Substitutions in a minibinder against a DUF2848 family protein

The target, a DUF2848 family protein from Hyphomicrobiales: MLSFNLADGGRVEPVIGRLVLAGFAGRSAADVEAHIEEMARQGVKRPPFAPMLWPVAPRLITQGAEITVYGPDTVAEVEYVLFAWQDRFYVTVGNDQCDIEVERELSSEKSKNLCPKVLAGGAWPLDDVLAHWDDLELRLACNGTILQQDRLAALIRPETLLAKLAALDGIEANGRMVFSGTIASKGAYPPAPYRIDMTITDPLRGREIRHGFTVTALKPLY

The starting binder, 66 residues long: MRDDDDDDDDEEKKRSRKTSFKLLLRLIEHFLARAQKNADDNDDGDEDDKEDLEFILEFLEKYQRS

Folding the sequences together gives this model.
Amino acid sequence: MLSFNLADGGRVEPVIGRLVLAGFAGRSAADVEAHIEEMARQGVKRPPFAPMLWPVAPRLITQGAEITVYGPDTVAEVEYVLFAWQDRFYVTVGNDQCDIEVERELSSEKSKNLCPKVLAGGAWPLDDVLAHWDDLELRLACNGTILQQDRLAALIRPETLLAKLAALDGIEANGRMVFSGTIASKGAYPPAPYRIDMTITDPLRGREIRHGFTVTALKPLY
Amino acid sequence: MRDDDDDDDDEEKKRSRKTSFKLLLRLIEHFLARAQKNADDNDDGDEDDKEDLEFILEFLEKYQRS
């Protein structure tokens, strides 16, 4: 059962039956192309269009303090996350842990459906932040080192993302969650285990949503 | 005997879809207001706004026809 604390002391407990992850969802065409070229250098095929929207099994969602992955070749990706419940949209911060080996060797669809997707325990009504959306900031640190930090001006607008999602998956919003795609990353990940701290910050209102978790990796028995 | 579960389900889906469309429209009003403000300020960094607006308007037209 998911639960999100609101800034006013209330809570929302959505039942998410449909989960979608966006990829290659940068705001500008130049940033999207740069991301595609970087992934191509890592052996990942170019997408047929951008942004991509992939359905992902909702059972992979967790709000816990630890996730387990298989093998050494996974990375964290901080994203804004939108969901609708009881006729309101909300935003939170989440991590799209990705298995780069699977993405390279098989497909983005299989990679996205492999690792747990971590959500923070706080959320904001989307209406409260839309007017200053571009000033919101995503941040991710690995073992205390900042690997991702940028404003939401770098990513697809939530209105556009939700419209594209409605066009592909239908208009019904309640019980559907979407991860936005990630911002640029700096540097390499250490071998697991490592700690991730992720934040979405609203500088206008002087507040943030924060979540930390540990990534551990299973190793082959042979 | 009639199958009341199927009829209730259809009506609930119609109400939910109307509500979801209105919710999306309200969010899009925020985008339209910001796009207008950028145009008034003569800020030509708005090619991405133009593409987004074109997509959104096409989606709304298509949905209203269904």

The site centres on a target helix bearing E159, T160, L162, A163, K164, A166 and A167, flanked by the loop residues R157, I171 and E172. Nearby target patches include D87, R88 and F89, and L126, D127 and L130. The binder meets this surface with two helices. All structures and binding effects here are predictions from scoring modelled interfaces, not measurements. Each trial substitutes binder residues in the baseline, the best design up to that point.

Trial 1. What comes of T19R, F21H and I56L? In the binder's first helix, T19 touches target D87 and F21 touches target I171; I56, in the second, grazes target T160 and A163. Result: Predicted affinity is essentially unchanged, and the baseline stays. R19 adds a salt bridge to D87, H21 still meets I171, and L56 reaches target E159. Binder F59 loses I171, so gains and losses may cancel.

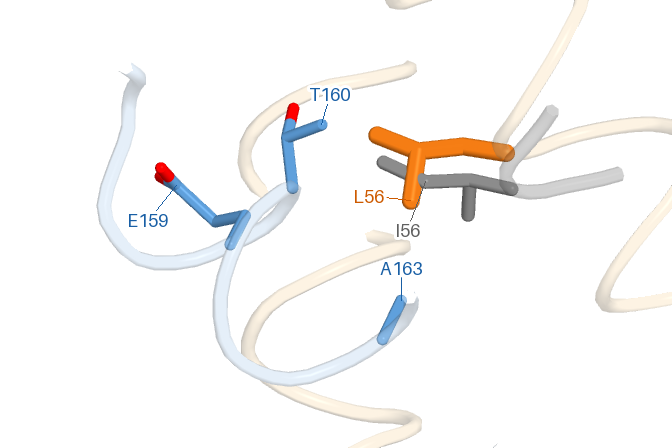
I56L near target E159, T160 and A163, with the old side chain gray, the new one orange and target residues blue. Throughout, dashed lines are the polar contacts of just the one model drawn; a bond that most other predictions lack is treated as absent in the text.

Trial 2. How does the first helix take S20A, L27V and I28L? S20 lies against target I171 and E172 and hydrogen-bonds to the A173 backbone. L27 rests on target F89 and L126, while I28 only brushes E159. Result: Predicted affinity rises, and this becomes the baseline. A20 keeps both packing partners without the hydrogen bond. V27 keeps its own and adds E159, which L28 and binder I56 now also touch. Closer packing along that glutamate's carbon chain may explain the gain, though no single substitution can be credited.

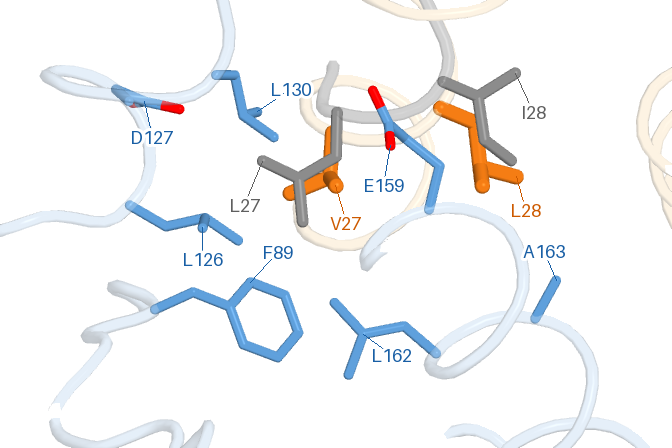
L27V and I28L among target F89, L126, L130 and E159.

Trial 3. What about M1S, R2S and I56L? M1 and R2, in the binder's opening loop, have no lasting contact with the target, whereas I56 now lies against target E159. Result: The variant is far inferior by the score and is dropped. It has no reliable modelled pose. I56L is the only change at the interface, but it was tolerated in trial 1, so the contacts leave the cause open.

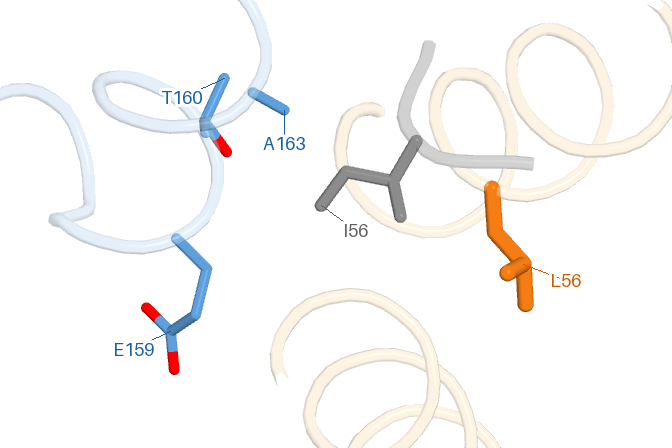
I56L by target E159, T160 and A163, with the variant overlaid on the baseline pose.

Trial 4. What follows from pairing T19R with L23A in the first helix? T19 now scarcely reaches target D87, and L23 spans target D87, R88 and F89. Result: The pair is superior by the score, and both substitutions enter the baseline. R19 packs against D87 and forms a salt bridge with it, while A23 touches only D87. The same bridge brought no net gain in trial 1, so the smaller residue one turn away may matter too, perhaps by letting the helix settle against this polar patch.

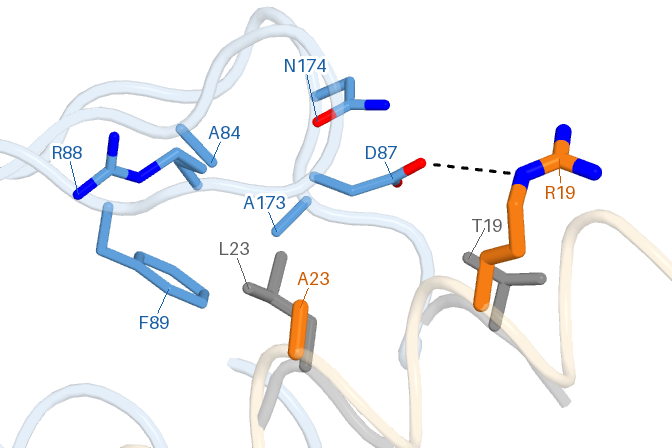
L23A and T19R beside target D87, R88 and F89.

Trial 5. How do I56L and F59H fare in the second helix? I56 contacts target E159, and the F59 ring covers target A166 and A167. Result: Predicted affinity falls sharply, so the baseline stands. The binder cannot be placed with confidence. Two alanines offer a flat, nonpolar surface with no side-chain hydrogen-bond partner, which plausibly suits phenylalanine better than histidine, although I56L may contribute.

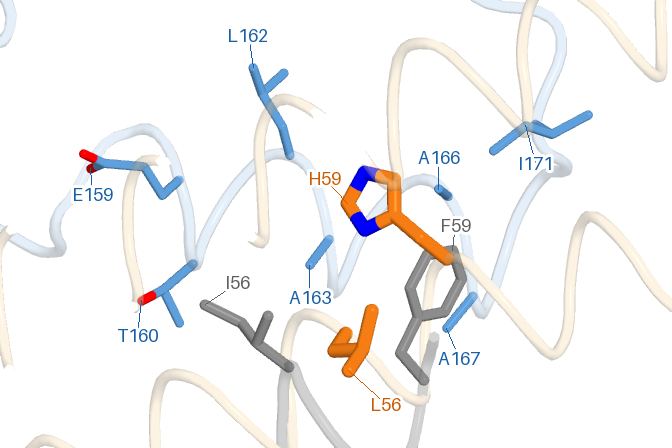
I56L and F59H along target E159, A163, A166 and A167, overlaid on the baseline pose.

Trial 6. What if R2S joins I56L and F59H? R2 has no stable target partner; I56 meets target E159, and F59 meets A166 and A167. Result: This variant also scores far below the baseline and is set aside. Its pose is again uncertain. Removing a charge from the opening loop evidently does not offset the two changes at the interface.

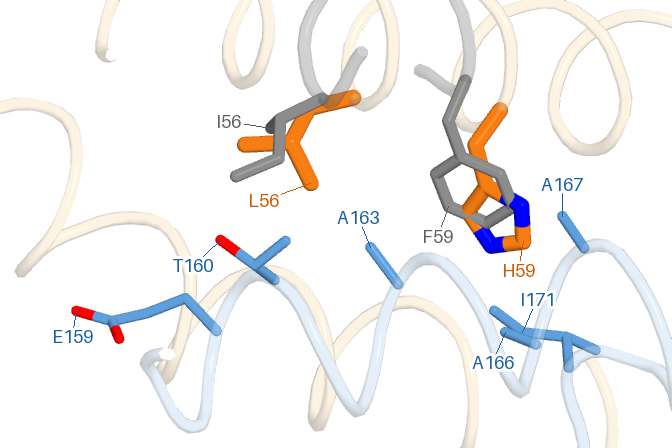
F59H and I56L near target E159, A166, A167 and I171.

Trial 7. What do M1S, E61A and S66V do? M1 and S66 are the binder's two ends, and E61 is in its second helix; none holds a contact with the target. Result: Predicted affinity stays about level, and the baseline is kept. The new residues also remain clear of the target, the likely reason. Binder S16 and the R17 backbone gain hydrogen bonds to target E172 without evident benefit.

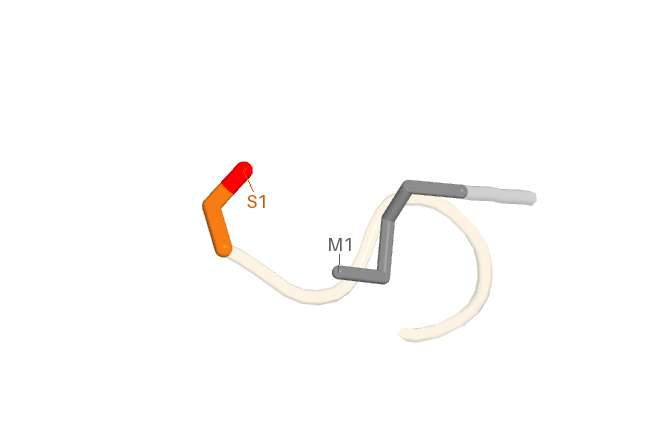
M1S, with the old binder overlaid on the new pose and no target residue close enough to draw.

Trial 8. And M1S with E47Q? Neither M1 nor E47, in the second helix, consistently touches the target. Result: The score is much the same, and neither substitution is kept. S1 and Q47 find no partners either. A salt bridge between binder R34 and target E159 disappears, suggesting that it contributes little.

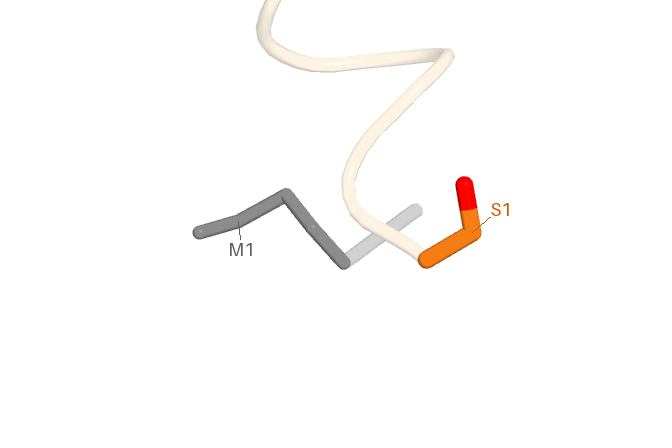
M1S, with no target residue in drawing range and the old binder laid onto the new pose.

Trial 9. What happens with R17F and F59H? R17, in the first helix, leans on target I171 and forms a salt bridge with E172; F59 covers target A166 and A167. Result: There is a large fall in predicted affinity, and the baseline holds. No dependable pose emerges. Phenylalanine cannot pair with E172, but F59H has already accompanied two steep falls, so the cost of R17F itself is unknown.

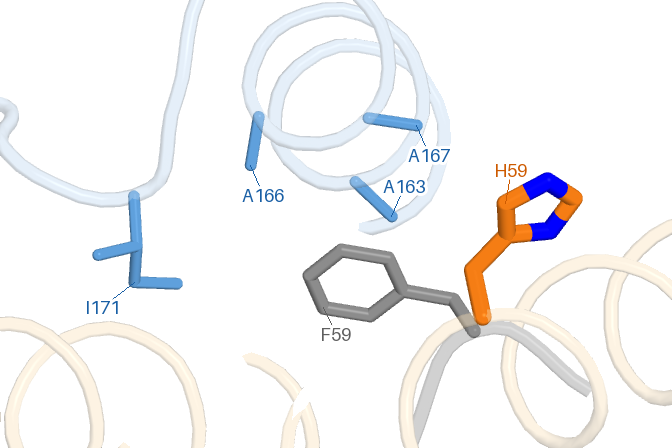
F59H facing target A163, A166, A167 and I171.

Trial 10. How does M1S combine with R34K? M1 is free of the target. R34, in the first helix, pairs with target E159 but also sits near the like charge of target R157. Result: Predicted affinity hardly moves, leaving the baseline in place. K34 makes no lasting contact, and binder D52 gains a salt bridge to R157. Losing an attraction and a repulsion together may come out even.

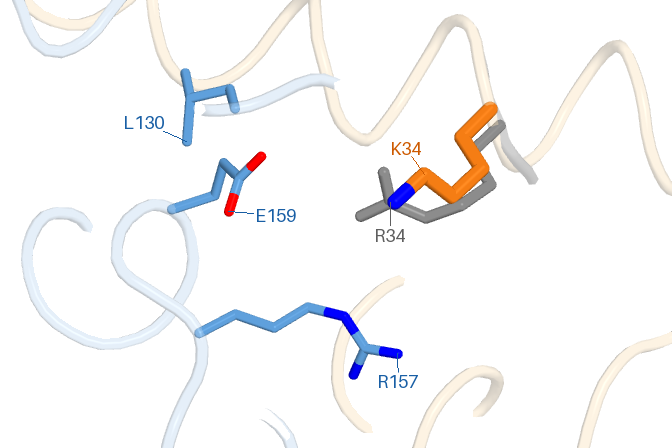
R34K near target L130, R157 and E159.

Trial 11. What of two histidines, F21H and F59H? F21 rests on target I171, and F59 on target A166 and A167. Result: By the score the variant is far inferior, and it is discarded. The model finds no convincing placement. F21H was tolerated in trial 1, albeit in a different background, so suspicion falls mainly on the more polar ring at 59.

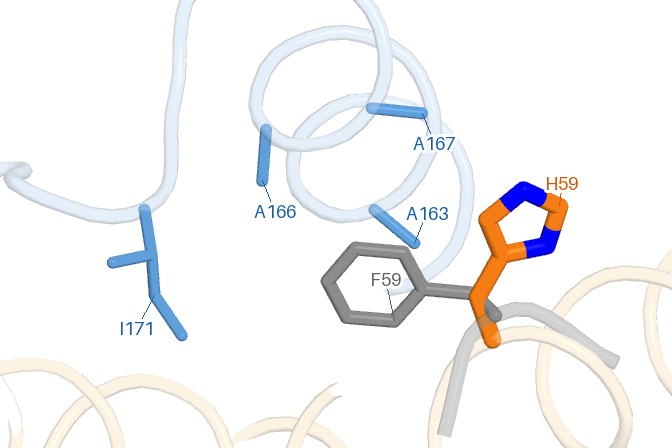
F59H opposite target A163, A166, A167 and I171.

Trial 12. Where do R19I and R26K lead? Both arginines are in the first helix: R19 pairs with target D87, and R26 pairs with target D127 while lying close to the positive R88. Result: Predicted affinity falls steeply, and the baseline remains. The pose is unresolved. Isoleucine cannot make the D87 bridge and is less favorable in a helix, whereas lysine keeps its charge. R19I is thus the likelier cause, though it is not isolated.

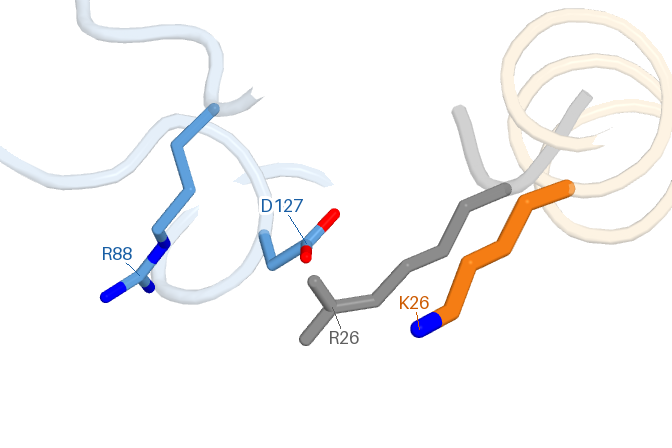
R26K by target R88 and D127, with the variant overlaid on the baseline pose.

Trial 13. What is the effect of R17K and D48F? R17 contacts target I171 and E172. D48, in the second helix, touches target S28 and hydrogen-bonds to the A29 backbone. Result: The variant ranks far below the baseline and is not kept. No trustworthy pose is found. Phenylalanine cannot accept that hydrogen bond and may crowd the site; lysine, though still positive, may fit E172 less well than arginine.

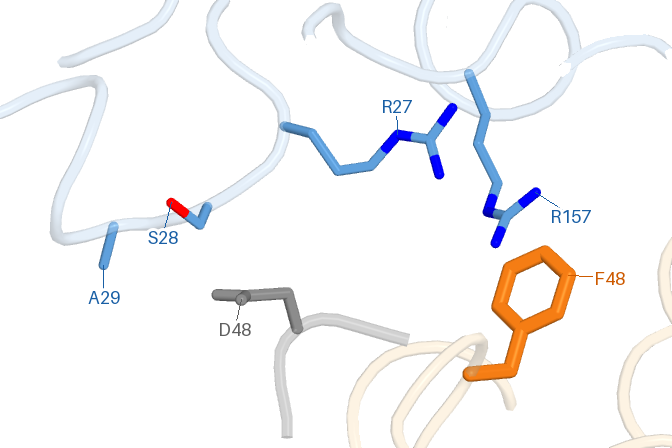
D48F near target R27, S28, A29 and R157, overlaid on the baseline pose.

Trial 14. How do R26L and R34L play out? R26 bridges to target D127 and R34 to target E159, each with a target arginine nearby, R88 and R157 respectively. Result: Predicted affinity is about unchanged, as is the choice of baseline. L26 has no steady partner, L34 skims R157, and binder V27 gains target L130. Both bridges appear dispensable, perhaps because the neighboring repulsions go with them.

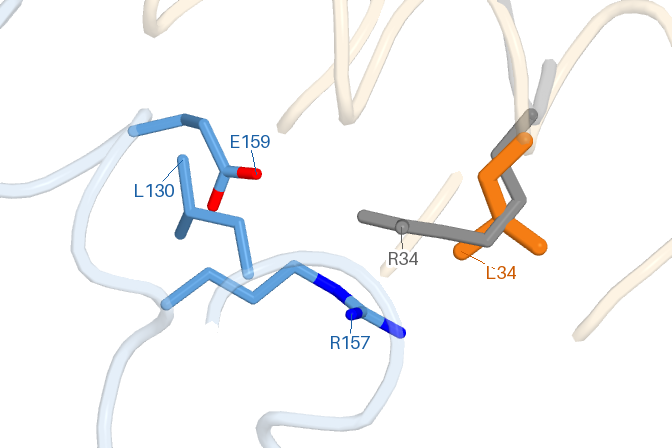
R34L beside target L130, R157 and E159.

Trial 15. What do R34M and D52Q bring? R34 lies by target R157 and E159; D52, in the second helix, touches and hydrogen-bonds to target T160. Result: Predicted affinity falls, and the pair is dropped. M34 packs against R157 and Q52 keeps T160, but the bridges from binder D49 to target R157 and binder R26 to target D127 are lost. Since position 34 tolerated lysine and leucine, reduced negative charge facing R157 is a plausible cause.

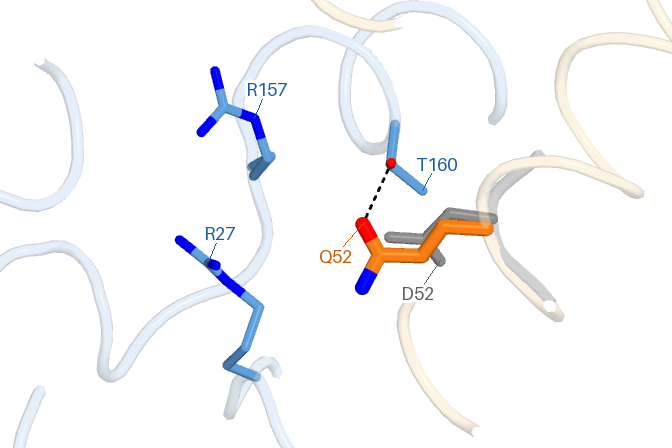
D52Q near target R27, R157 and T160.

Trial 16. How does the second helix respond to F55Y and F59H? F55 lies on target A163 and K164, and F59 on A166 and A167. Result: The design is far inferior by the score, so the baseline stays. Y55 keeps both partners, but H59 retains only A167. Binder I56 loses target E159, and the R26 and R34 bridges vanish. Poorer coverage of the alanines would fit the other F59H variants, though Y55 may share the blame.

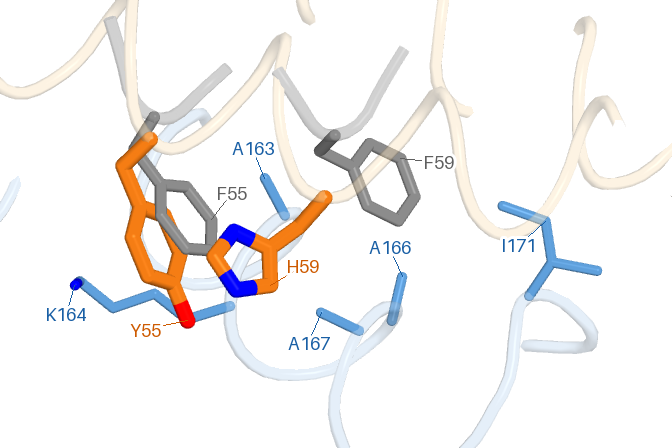
F55Y and F59H over target A163, K164, A166 and A167.

Trial 17. What comes of A23S, R26M and I56F? A23 touches target D87, R26 sits by target R88 and D127, and I56 meets target E159. Result: Predicted affinity falls a long way, and none is carried forward. The binder's position is uncertain. Position 26 accepted leucine, so a bulky ring at 56 or a polar, less helix-friendly serine at 23 seems more likely responsible.

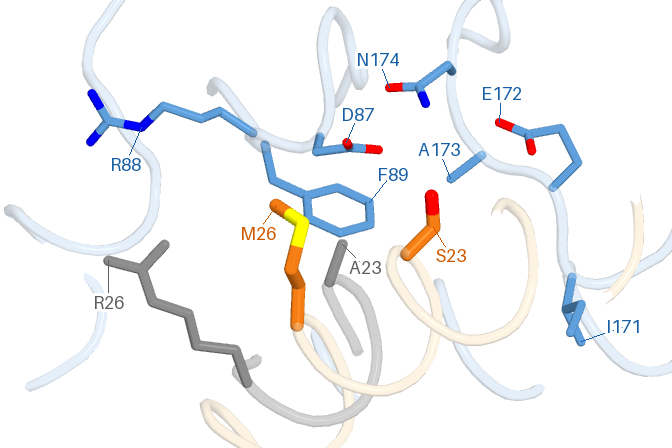
R26M and A23S with target D87, R88 and F89 among the residues drawn.

Trial 18. What about L28E with F59Y? L28, in the first helix, packs against target E159, and F59 against target A166 and A167. Result: The score is far poorer, and the baseline is retained. No pose is well supported. E28 would put a negative charge next to E159, and Y59 would bring a hydroxyl to a nonpolar patch; either could be responsible.

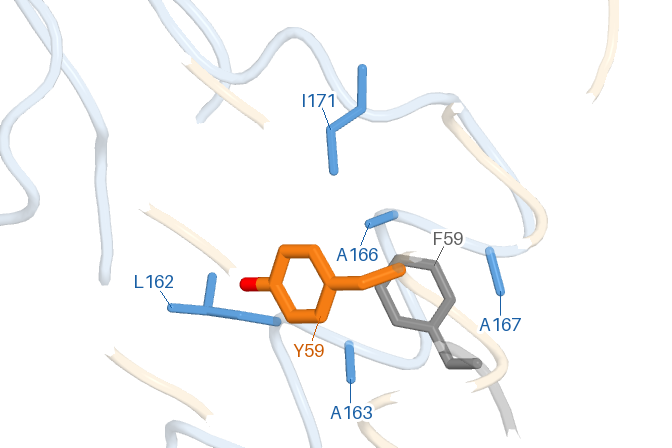
F59Y near target A163, A166, A167 and I171, overlaid on the baseline pose.

The best design overall comes from trial 4 and carries T19R, S20A, L23A, L27V and I28L. Its interface is confidently modelled, and its predicted affinity exceeds that of the start.

Its sequence: MRDDDDDDDDEEKKRSRKRAFKALLRVLEHFLARAQKNADDNDDGDEDDKEDLEFILEFLEKYQRS

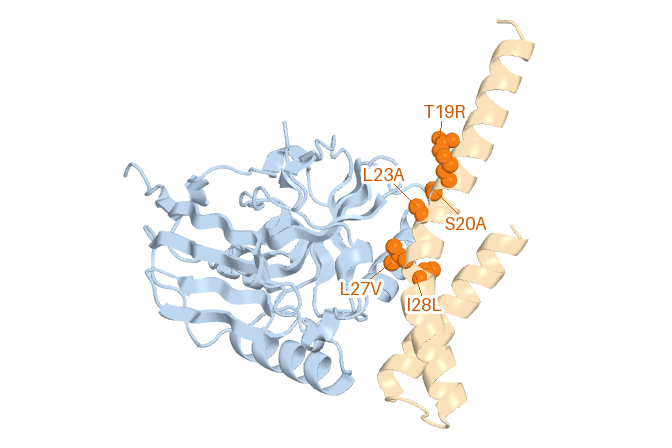
The final complex, with the target pale blue, the binder pale orange and side chains that differ from the start as orange spheres.

For this target, the predictions favor nonpolar packing bordered by a few polar contacts. On the binder's first helix, that means alanines at 20 and 23, V27 against target F89 and L126, L28 against target E159, and arginine at 19 facing target D87. These arrived in groups, so their separate contributions are unknown. On the second helix, they favor keeping F59 over target A166 and A167, F55 over A163 and K164, and I56 beside E159.

The predictions also favor retaining binder R17 by target E172, and the aspartates at 48, 49 and 52 facing target A29, R157 and T160, though none was changed alone. Binder positions 1, 26, 34, 47, 61 and 66 tolerate some change without predicted gain. The clearest thing to avoid is a more polar ring at 59, since every variant with one scores far worse. On weaker evidence, the predictions also discourage an acid at 28, bulky rings at 48 or 56, and isoleucine at 19.